Client: How does a nanobody grip a site where charged lysines and glutamates surround hydrophobic patches and an exposed strand edge? The target is tropinone reductase I from flowering plants, possibly only one domain.

Target: MADSSASNLSQRWSLKGMTALVTGASKGIGHAIVEELAGLGATIHICARNKDDIATCLKNWEAKGYQVTGSVCDVSVPAEREELMKTVSSVFGGKLNILVS

Starting nanobody: EVQLVESGGGLVQPGGSLRLSCAASGFTVSDYYMSWVRQAPGKGLEWIGRIYTSGSTNYNPSLKSLVTISRDNSKNTLYLQMNSLRAEDTATYYCARYRLTFDEERPYYYWGMDYWGQGTTVTVSS

Modelled complex:
Amino acid sequence: MADSSASNLSQRWSLKGMTALVTGASKGIGHAIVEELAGLGATIHICARNKDDIATCLKNWEAKGYQVTGSVCDVSVPAEREELMKTVSSVFGGKLNILVS
Amino acid sequence: EVQLVESGGGLVQPGGSLRLSCAASGFTVSDYYMSWVRQAPGKGLEWIGRIYTSGSTNYNPSLKSLVTISRDNSKNTLYLQMNSLRAEDTATYYCARYRLTFDEERPYYYWGMDYWGQGTTVTVSS
């Protein structure tokens, strides 16, 4: 009989206290990444171009108990990326741990 | 006019239980996310929990075993059940409507509590 109880407890990853920015996150792979990171306890900021898609995602994620905020941002535009990073810094108190683009 | 009125506070012995009510008018409580928050004397605000439109709930982990949030849609009323009360649970208890807010200038979405009740005071004392 293998004693796997201690090793099973160590297999669960926790991201509580970690902050993440996920770009392009209102749909597709970005959306799935937010689900995984927030499910592990991370605080998430997303960005996407479509305001209504962001609002829909944020409502669904809040109902799951995830801590998520989101910016309207076209990441191909430098000025919009600059504003995004100012918002991210403000929302996360100056600390960004994870960036997914 | 949106209005939230908390009631059911009072003096209770340590170890006791209490159910607080939040009567809503001017909107349908089940159409919004709703929160309970408390403020102990001389302290900051402490979030207790939230109920979502689906009826699912999320709680402050430090209070999760002691509290239950529910609603009665026929009475447009939100409830907070508190059990095993201790002296440190002495506070003014507020309900608040919780909604997604958009800052046009930055631009980004954030969550905020846009309407609050006046609060009901709970004192836990022997």

Consultant: Initially, CDR3 pairs with the backbone at target Gly70 and Val72, while all three CDRs converge on target Glu62. Numbering is sequential along each chain. All structures and binding outcomes here are computed estimates, not measurements. The template is the best design so far; mutated residues are the binder's, and the partners they touch are the target's.

Client: Tyr52 contacts Glu62 and Ala63, Ser56 has no stable partner, and Tyr109 touches Lys51, Ile54, Ala55, Leu58 and Gly70. Tyr52→Trp, Ser56→Asp and Tyr109→Ile: keep or toss?

Consultant: Toss; predicted binding worsens sharply. No reliable pose emerges, so contacts cannot identify the cause.

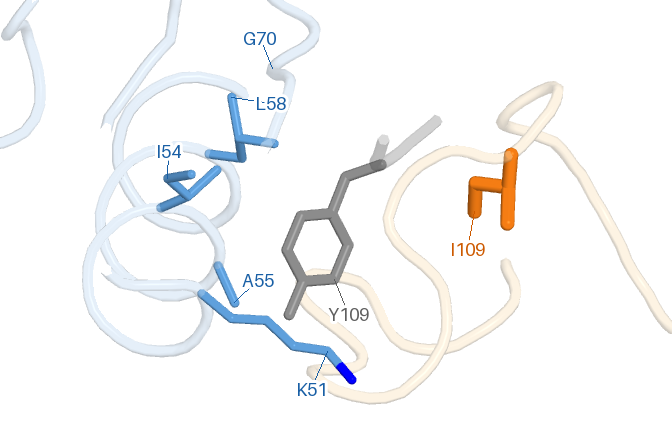
Tyr109→Ile overlaid on the template's pose, with the old side chain gray, the new orange, and target Lys51, Ile54 and Leu58 blue. The close-ups each come from a single predicted structure, whose polar contacts are dashed; the text goes by what most predictions agree on, which may be fewer bonds.

Client: Tyr108 covers His45, Ser71, Thr87 and Val91; Trp111 covers Leu58, Lys59 and Glu62. Are Tyr108→Ala, Trp111→Tyr and Tyr52→Phe together a gain, a loss or neutral?

Consultant: A large predicted loss, with uncertain placement. Shrinking two aromatics may remove too much packing.

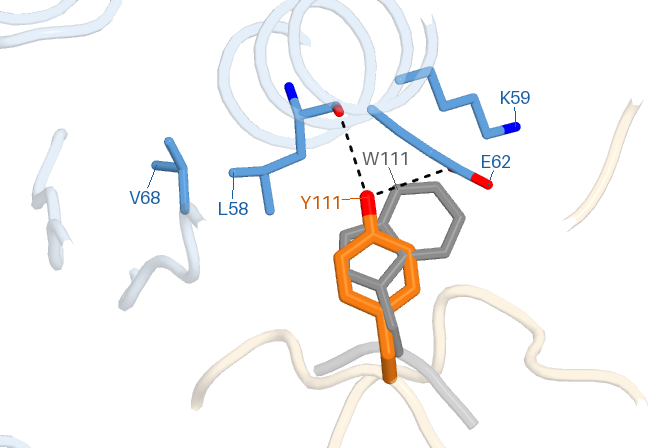
Trp111→Tyr beside target Leu58, Lys59 and Glu62.

Client: Arg106 grazes Glu83, Thr87 and Ser90. Does Arg106→Gln with Tyr108→Phe build on the template or undermine it?

Consultant: It severely undermines predicted binding. The tyrosine hydroxyl or arginine charge could matter, but there is no dependable structure to consult.

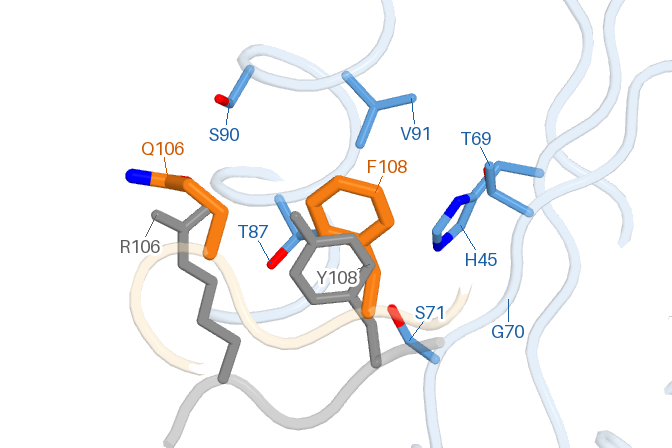
Tyr108→Phe and Arg106→Gln with target His45, Thr87 and Ser90.

Client: Asn58 skims Gly65. How does Asn58→Asp with Tyr108→Ile rank against the template?

Consultant: The template is predicted to bind more strongly. The pose is unresolved; isoleucine may be a poor substitute for a broad ring.

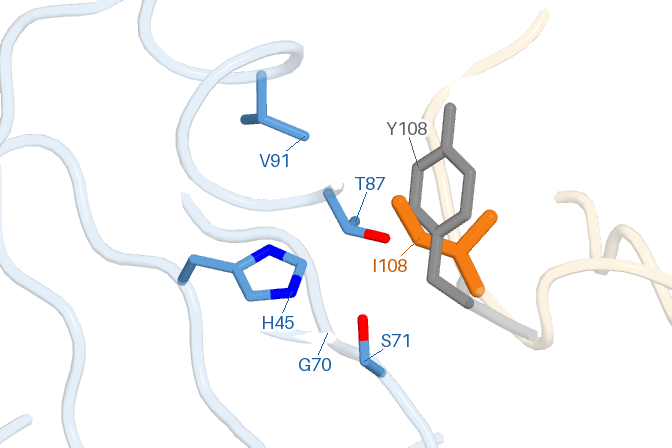
Tyr108→Ile near target His45, Ser71 and Val91.

Client: Tyr52 and Tyr98 both hydrogen-bond to Glu62. Keep or toss Tyr52→Leu with Tyr98→Asn?

Consultant: Toss; modelled binding worsens. Leu52 only brushes Glu62, Asn98 has no lasting contact, and binder Trp111 leaves target Leu58. The smaller side chains probably lack reach.

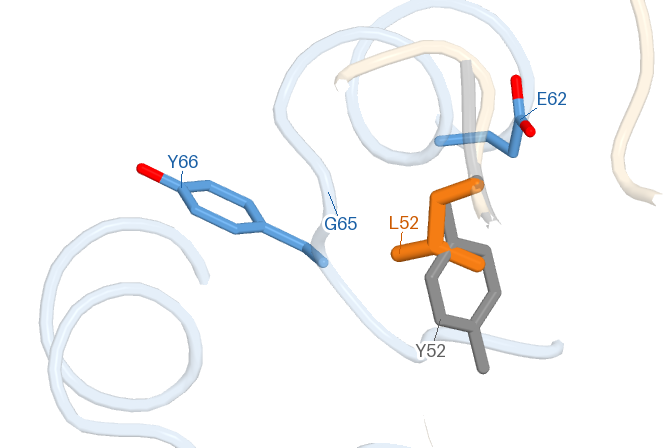
Tyr52→Leu near target Glu62 and Gly65, with the old binder overlaid on the new pose.

Client: Pro107 pairs with Val72's backbone, and Tyr109 hydrogen-bonds to Lys51's. How would you label Pro107→Arg with Tyr109→Phe?

Consultant: A predicted gain, making this the template. Arg107 keeps the backbone bond and adds packing against Val72. Phe109 loses the Lys51 bond but retains its packing and backbone pairing with Gly70. The added packing may help, though neither mutation is isolated.

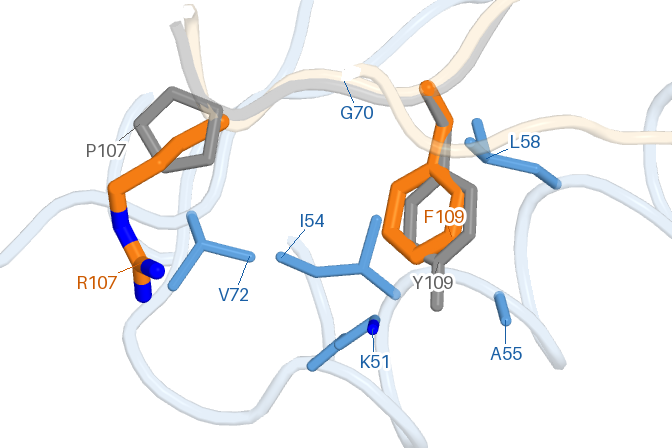
Tyr109→Phe and Pro107→Arg with target Lys51, Leu58 and Val72.

Client: Phe102 rests against Lys51 and Val72. Does Phe102→Tyr, with the peripheral Asn58→Gln, build on this template or undermine it?

Consultant: It undermines predicted binding. Tyr102 keeps both partners and Gln58 grazes Gln67, but bonds around target Glu62 rearrange, and its salt bridge to binder Arg50 disappears. The local contacts don't explain that shift.

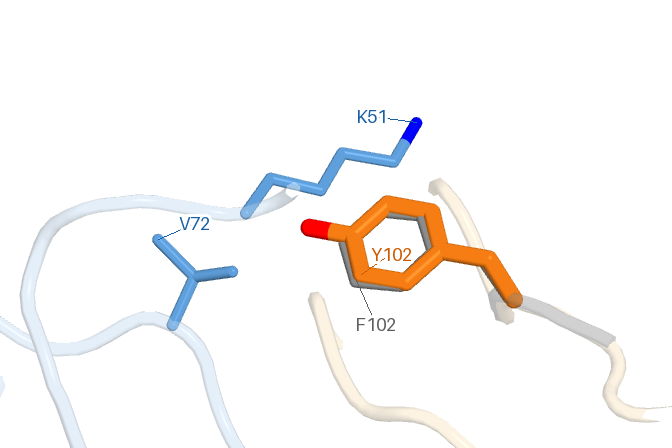
Phe102→Tyr against target Lys51 and Val72.

Client: Both phenylalanines, 102 and 109, touch Lys51. Which ranks higher, Phe102→Asp with Phe109→Tyr, or the template?

Consultant: The template, by a wide predicted margin. The variant has no trustworthy pose. Since the starting design accommodates Tyr109, replacing a hydrophobic ring with aspartate is the likelier cause.

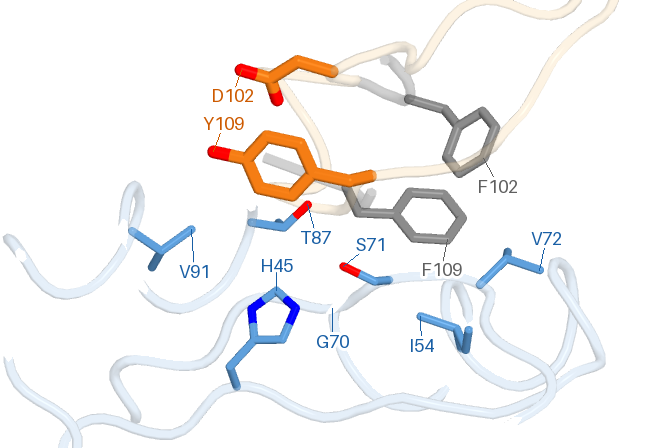
Phe109→Tyr and Phe102→Asp with target Ile54, Gly70 and Val72.

Client: Tyr33 and Tyr52 lie against Glu62, bonding to the backbones of Lys59 and Glu62 respectively; Ser54 has no regular partner. Tyr33→Met, Tyr52→Phe and Ser54→Asn: keep or toss?

Consultant: Keep; predicted binding improves greatly, and this becomes the template. Met33 touches Glu62, Phe52 covers Glu62 and Gly65, and Asn54 meets Ala63 and Lys64, bonding to the latter's backbone. Binder Thr53 now hydrogen-bonds to target Glu62 through backbone and side chain. This network plausibly outweighs losing the tyrosine bonds and binder Arg50's salt bridge, but credit belongs to the combination.

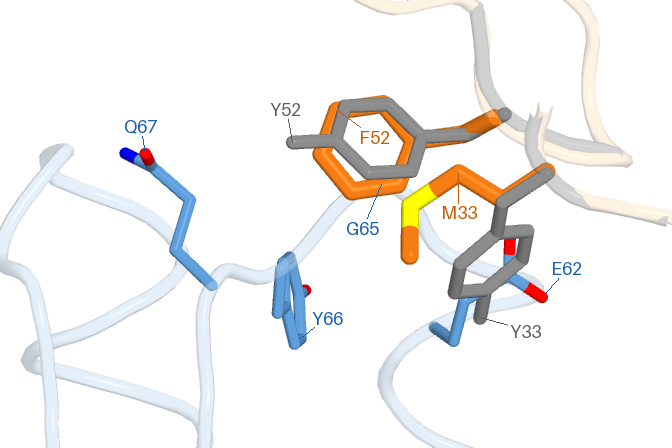
Tyr52→Phe and Tyr33→Met near target Glu62 and Gly65, with the old binder overlaid on the new pose.

Client: Phe102 and Arg107 share Val72. Is Phe102→Asp with Arg107→Tyr a gain, a loss or neutral?

Consultant: A heavy computed loss, without a settled pose. Burying aspartate beside valine may be costly, although Tyr107 could contribute.

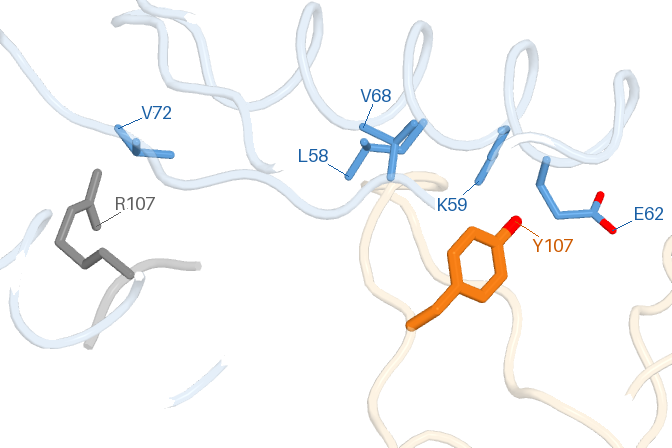
Arg107→Tyr overlaid on the template's pose, with target Leu58, Val68 and Val72.

Client: Trp111 now also bonds to Val68's backbone. Does Trp111→Asn with Phe102→Trp build on the template or undermine it?

Consultant: It greatly undermines modelled binding. Trp102 retains its partners, but Asn111 scarcely reaches Glu62, and binder Thr53 loses its bonds there. The large ring at 111 probably supports neighbouring contacts.

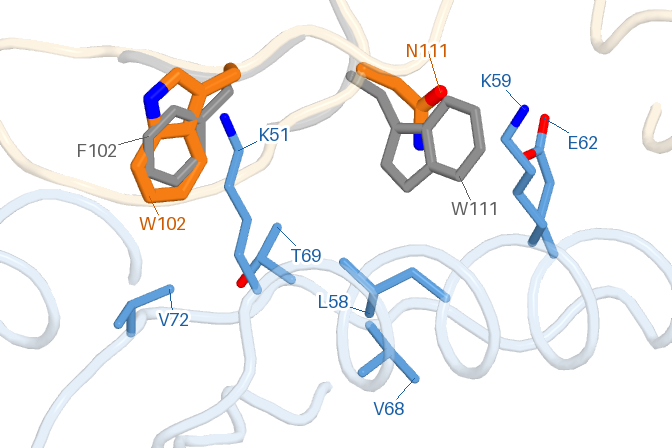
Trp111→Asn and Phe102→Trp with target Lys51, Glu62 and Val68.

Client: Thr53 holds Glu62, while Leu100 lies across Ala55, Leu58 and Lys59. Rank Thr53→Met with Leu100→Pro against the template.

Consultant: The template is expected to bind far more strongly. Met53 touches Glu62 and Ala63 without hydrogen bonds, and Pro100 disengages. Both losses may count, and proline could also distort the loop.

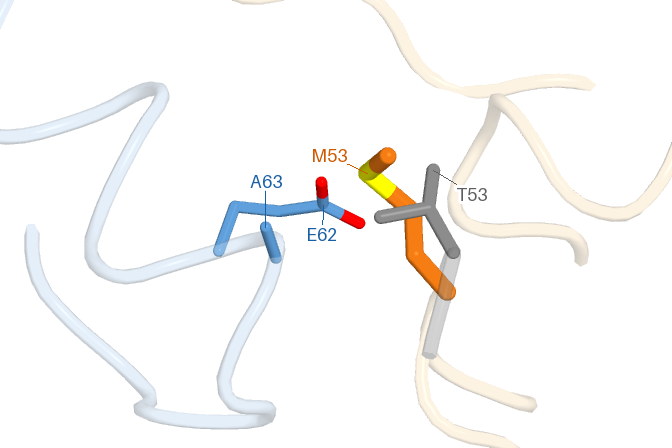
Thr53→Met beside target Glu62 and Ala63.

Client: Met33 meets Glu62, Asn58 now grazes Gln67, and Phe102 still covers Val72. Keep or toss Met33→His, Asn58→Ala and Phe102→Val?

Consultant: Toss; predicted binding falls steeply. Valine may be too short, but the geometry is too uncertain to say.

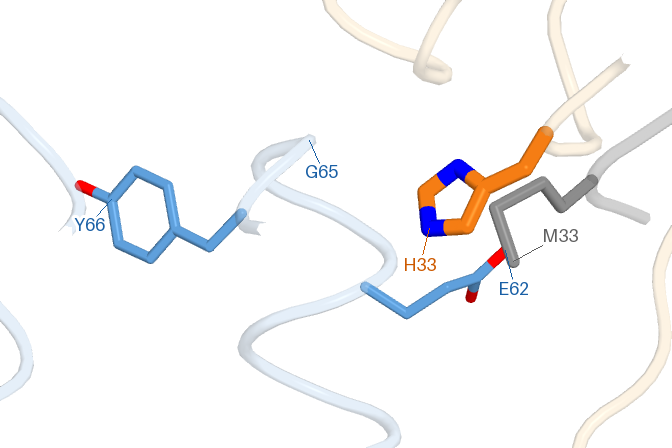
Met33→His near target Glu62, Gly65 and Tyr66.

Client: Leu100, Phe102 and Tyr108 reach Leu58, Val72 and Val91 respectively. What label fits Leu100→Arg, Phe102→Leu and Tyr108→Phe?

Consultant: A large modelled loss, with no convincing arrangement. Charge may suit the Leu58 patch poorly, though Phe108 also appears in an earlier losing design.

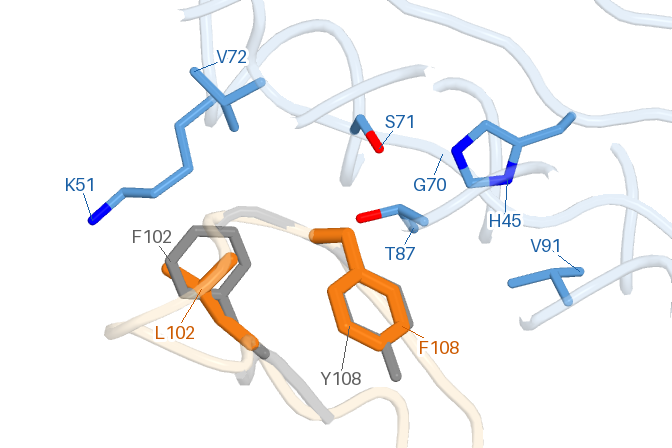
Tyr108→Phe and Phe102→Leu with target His45, Lys51 and Val72.

Client: Thr53 and Asn54 bond to Glu62 and Lys64. Do Thr53→Ile, Asn54→Leu and Phe102→Trp build on the template or undermine it?

Consultant: They undermine predicted binding. Ile53 keeps its backbone bond and Trp102 its packing, but Ile53 and Leu54 cannot form side-chain hydrogen bonds. Binder Glu104 also loses its salt bridge to target Lys51. Those missing polar contacts probably matter.

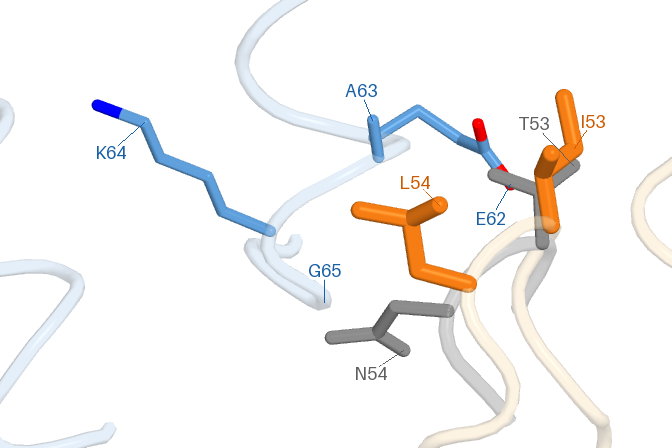
Asn54→Leu and Thr53→Ile beside target Glu62, Ala63 and Lys64.

Client: Arg107 and Phe109 pair with Val72 and Gly70. Which ranks higher, Arg107→Gly with Phe109→Tyr, or the template?

Consultant: Neither; predicted binding is about equal, and the template stays. Both backbone bonds and the ring's packing survive, suggesting that arginine's own packing is dispensable here.

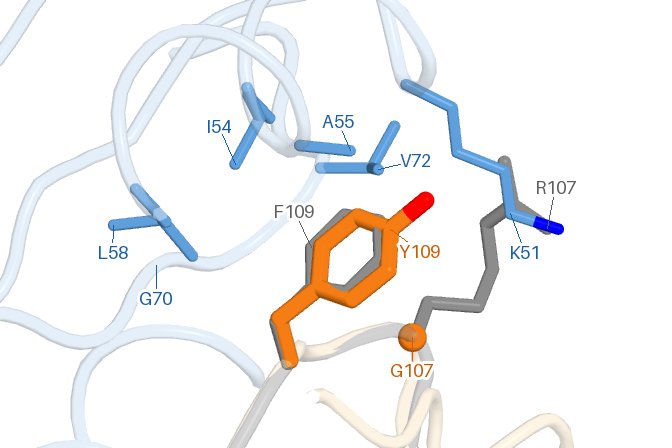
Phe109→Tyr and Arg107→Gly with target Leu58, Gly70 and Val72.

Client: Tyr108 covers the His45 patch, and Trp111 the Leu58 patch. Tyr108→Gly with Trp111→Arg: keep or toss?

Consultant: Toss; computed binding is far weaker. Gly108 merely skims Gly70 and Ser71. Arg111 keeps the Val68 bond and forms a salt bridge with Glu62, but binder Thr53 lets go. A charge pair apparently cannot repay those losses.

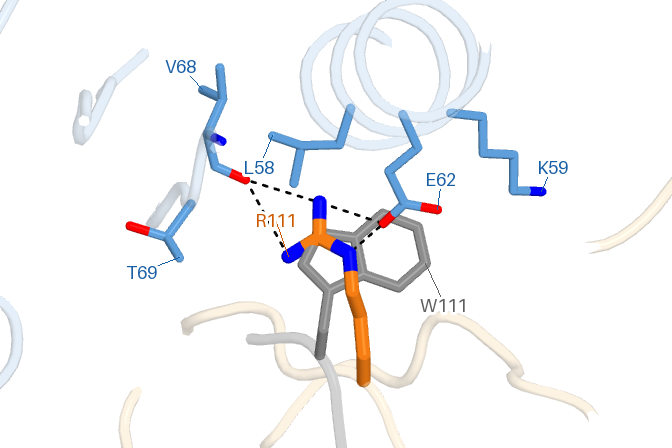
Trp111→Arg near target Leu58, Glu62 and Val68.

Client: Which design is best overall?

Consultant: The one carrying Tyr33→Met, Tyr52→Phe, Ser54→Asn, Pro107→Arg and Tyr109→Phe. It is predicted to bind far better than the start, with a confidently modelled interface.

Final sequence: EVQLVESGGGLVQPGGSLRLSCAASGFTVSDYMMSWVRQAPGKGLEWIGRIFTNGSTNYNPSLKSLVTISRDNSKNTLYLQMNSLRAEDTATYYCARYRLTFDEERRYFYWGMDYWGQGTTVTVSS

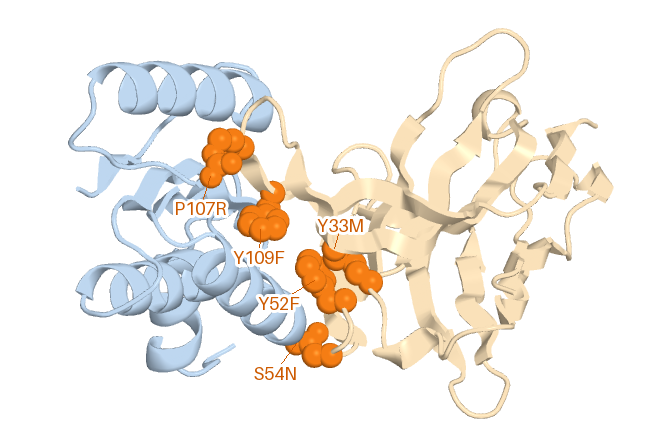
The final complex, with the target pale blue, the binder pale orange and mutated side chains as orange spheres.

Client: What does this target want from a binder?

Consultant: The predictions favor broad hydrophobic packing from binder Leu100, Phe102, Tyr108, Phe109 and Trp111. Binder positions 107 and 109 pair with the target strand through their backbones; there, glycine with tyrosine serves about as well as arginine with phenylalanine.

Around target Glu62 through Gly65, they favor binder Met33 and Phe52 alongside small hydrogen-bonding side chains, Thr53 and Asn54. Elsewhere, binder Glu104 complements target Lys51. They disfavor shrinking the CDR3 rings, charging the packing positions, or making 53 and 54 hydrophobic. Because every design combines mutations, these single-position preferences remain inferences.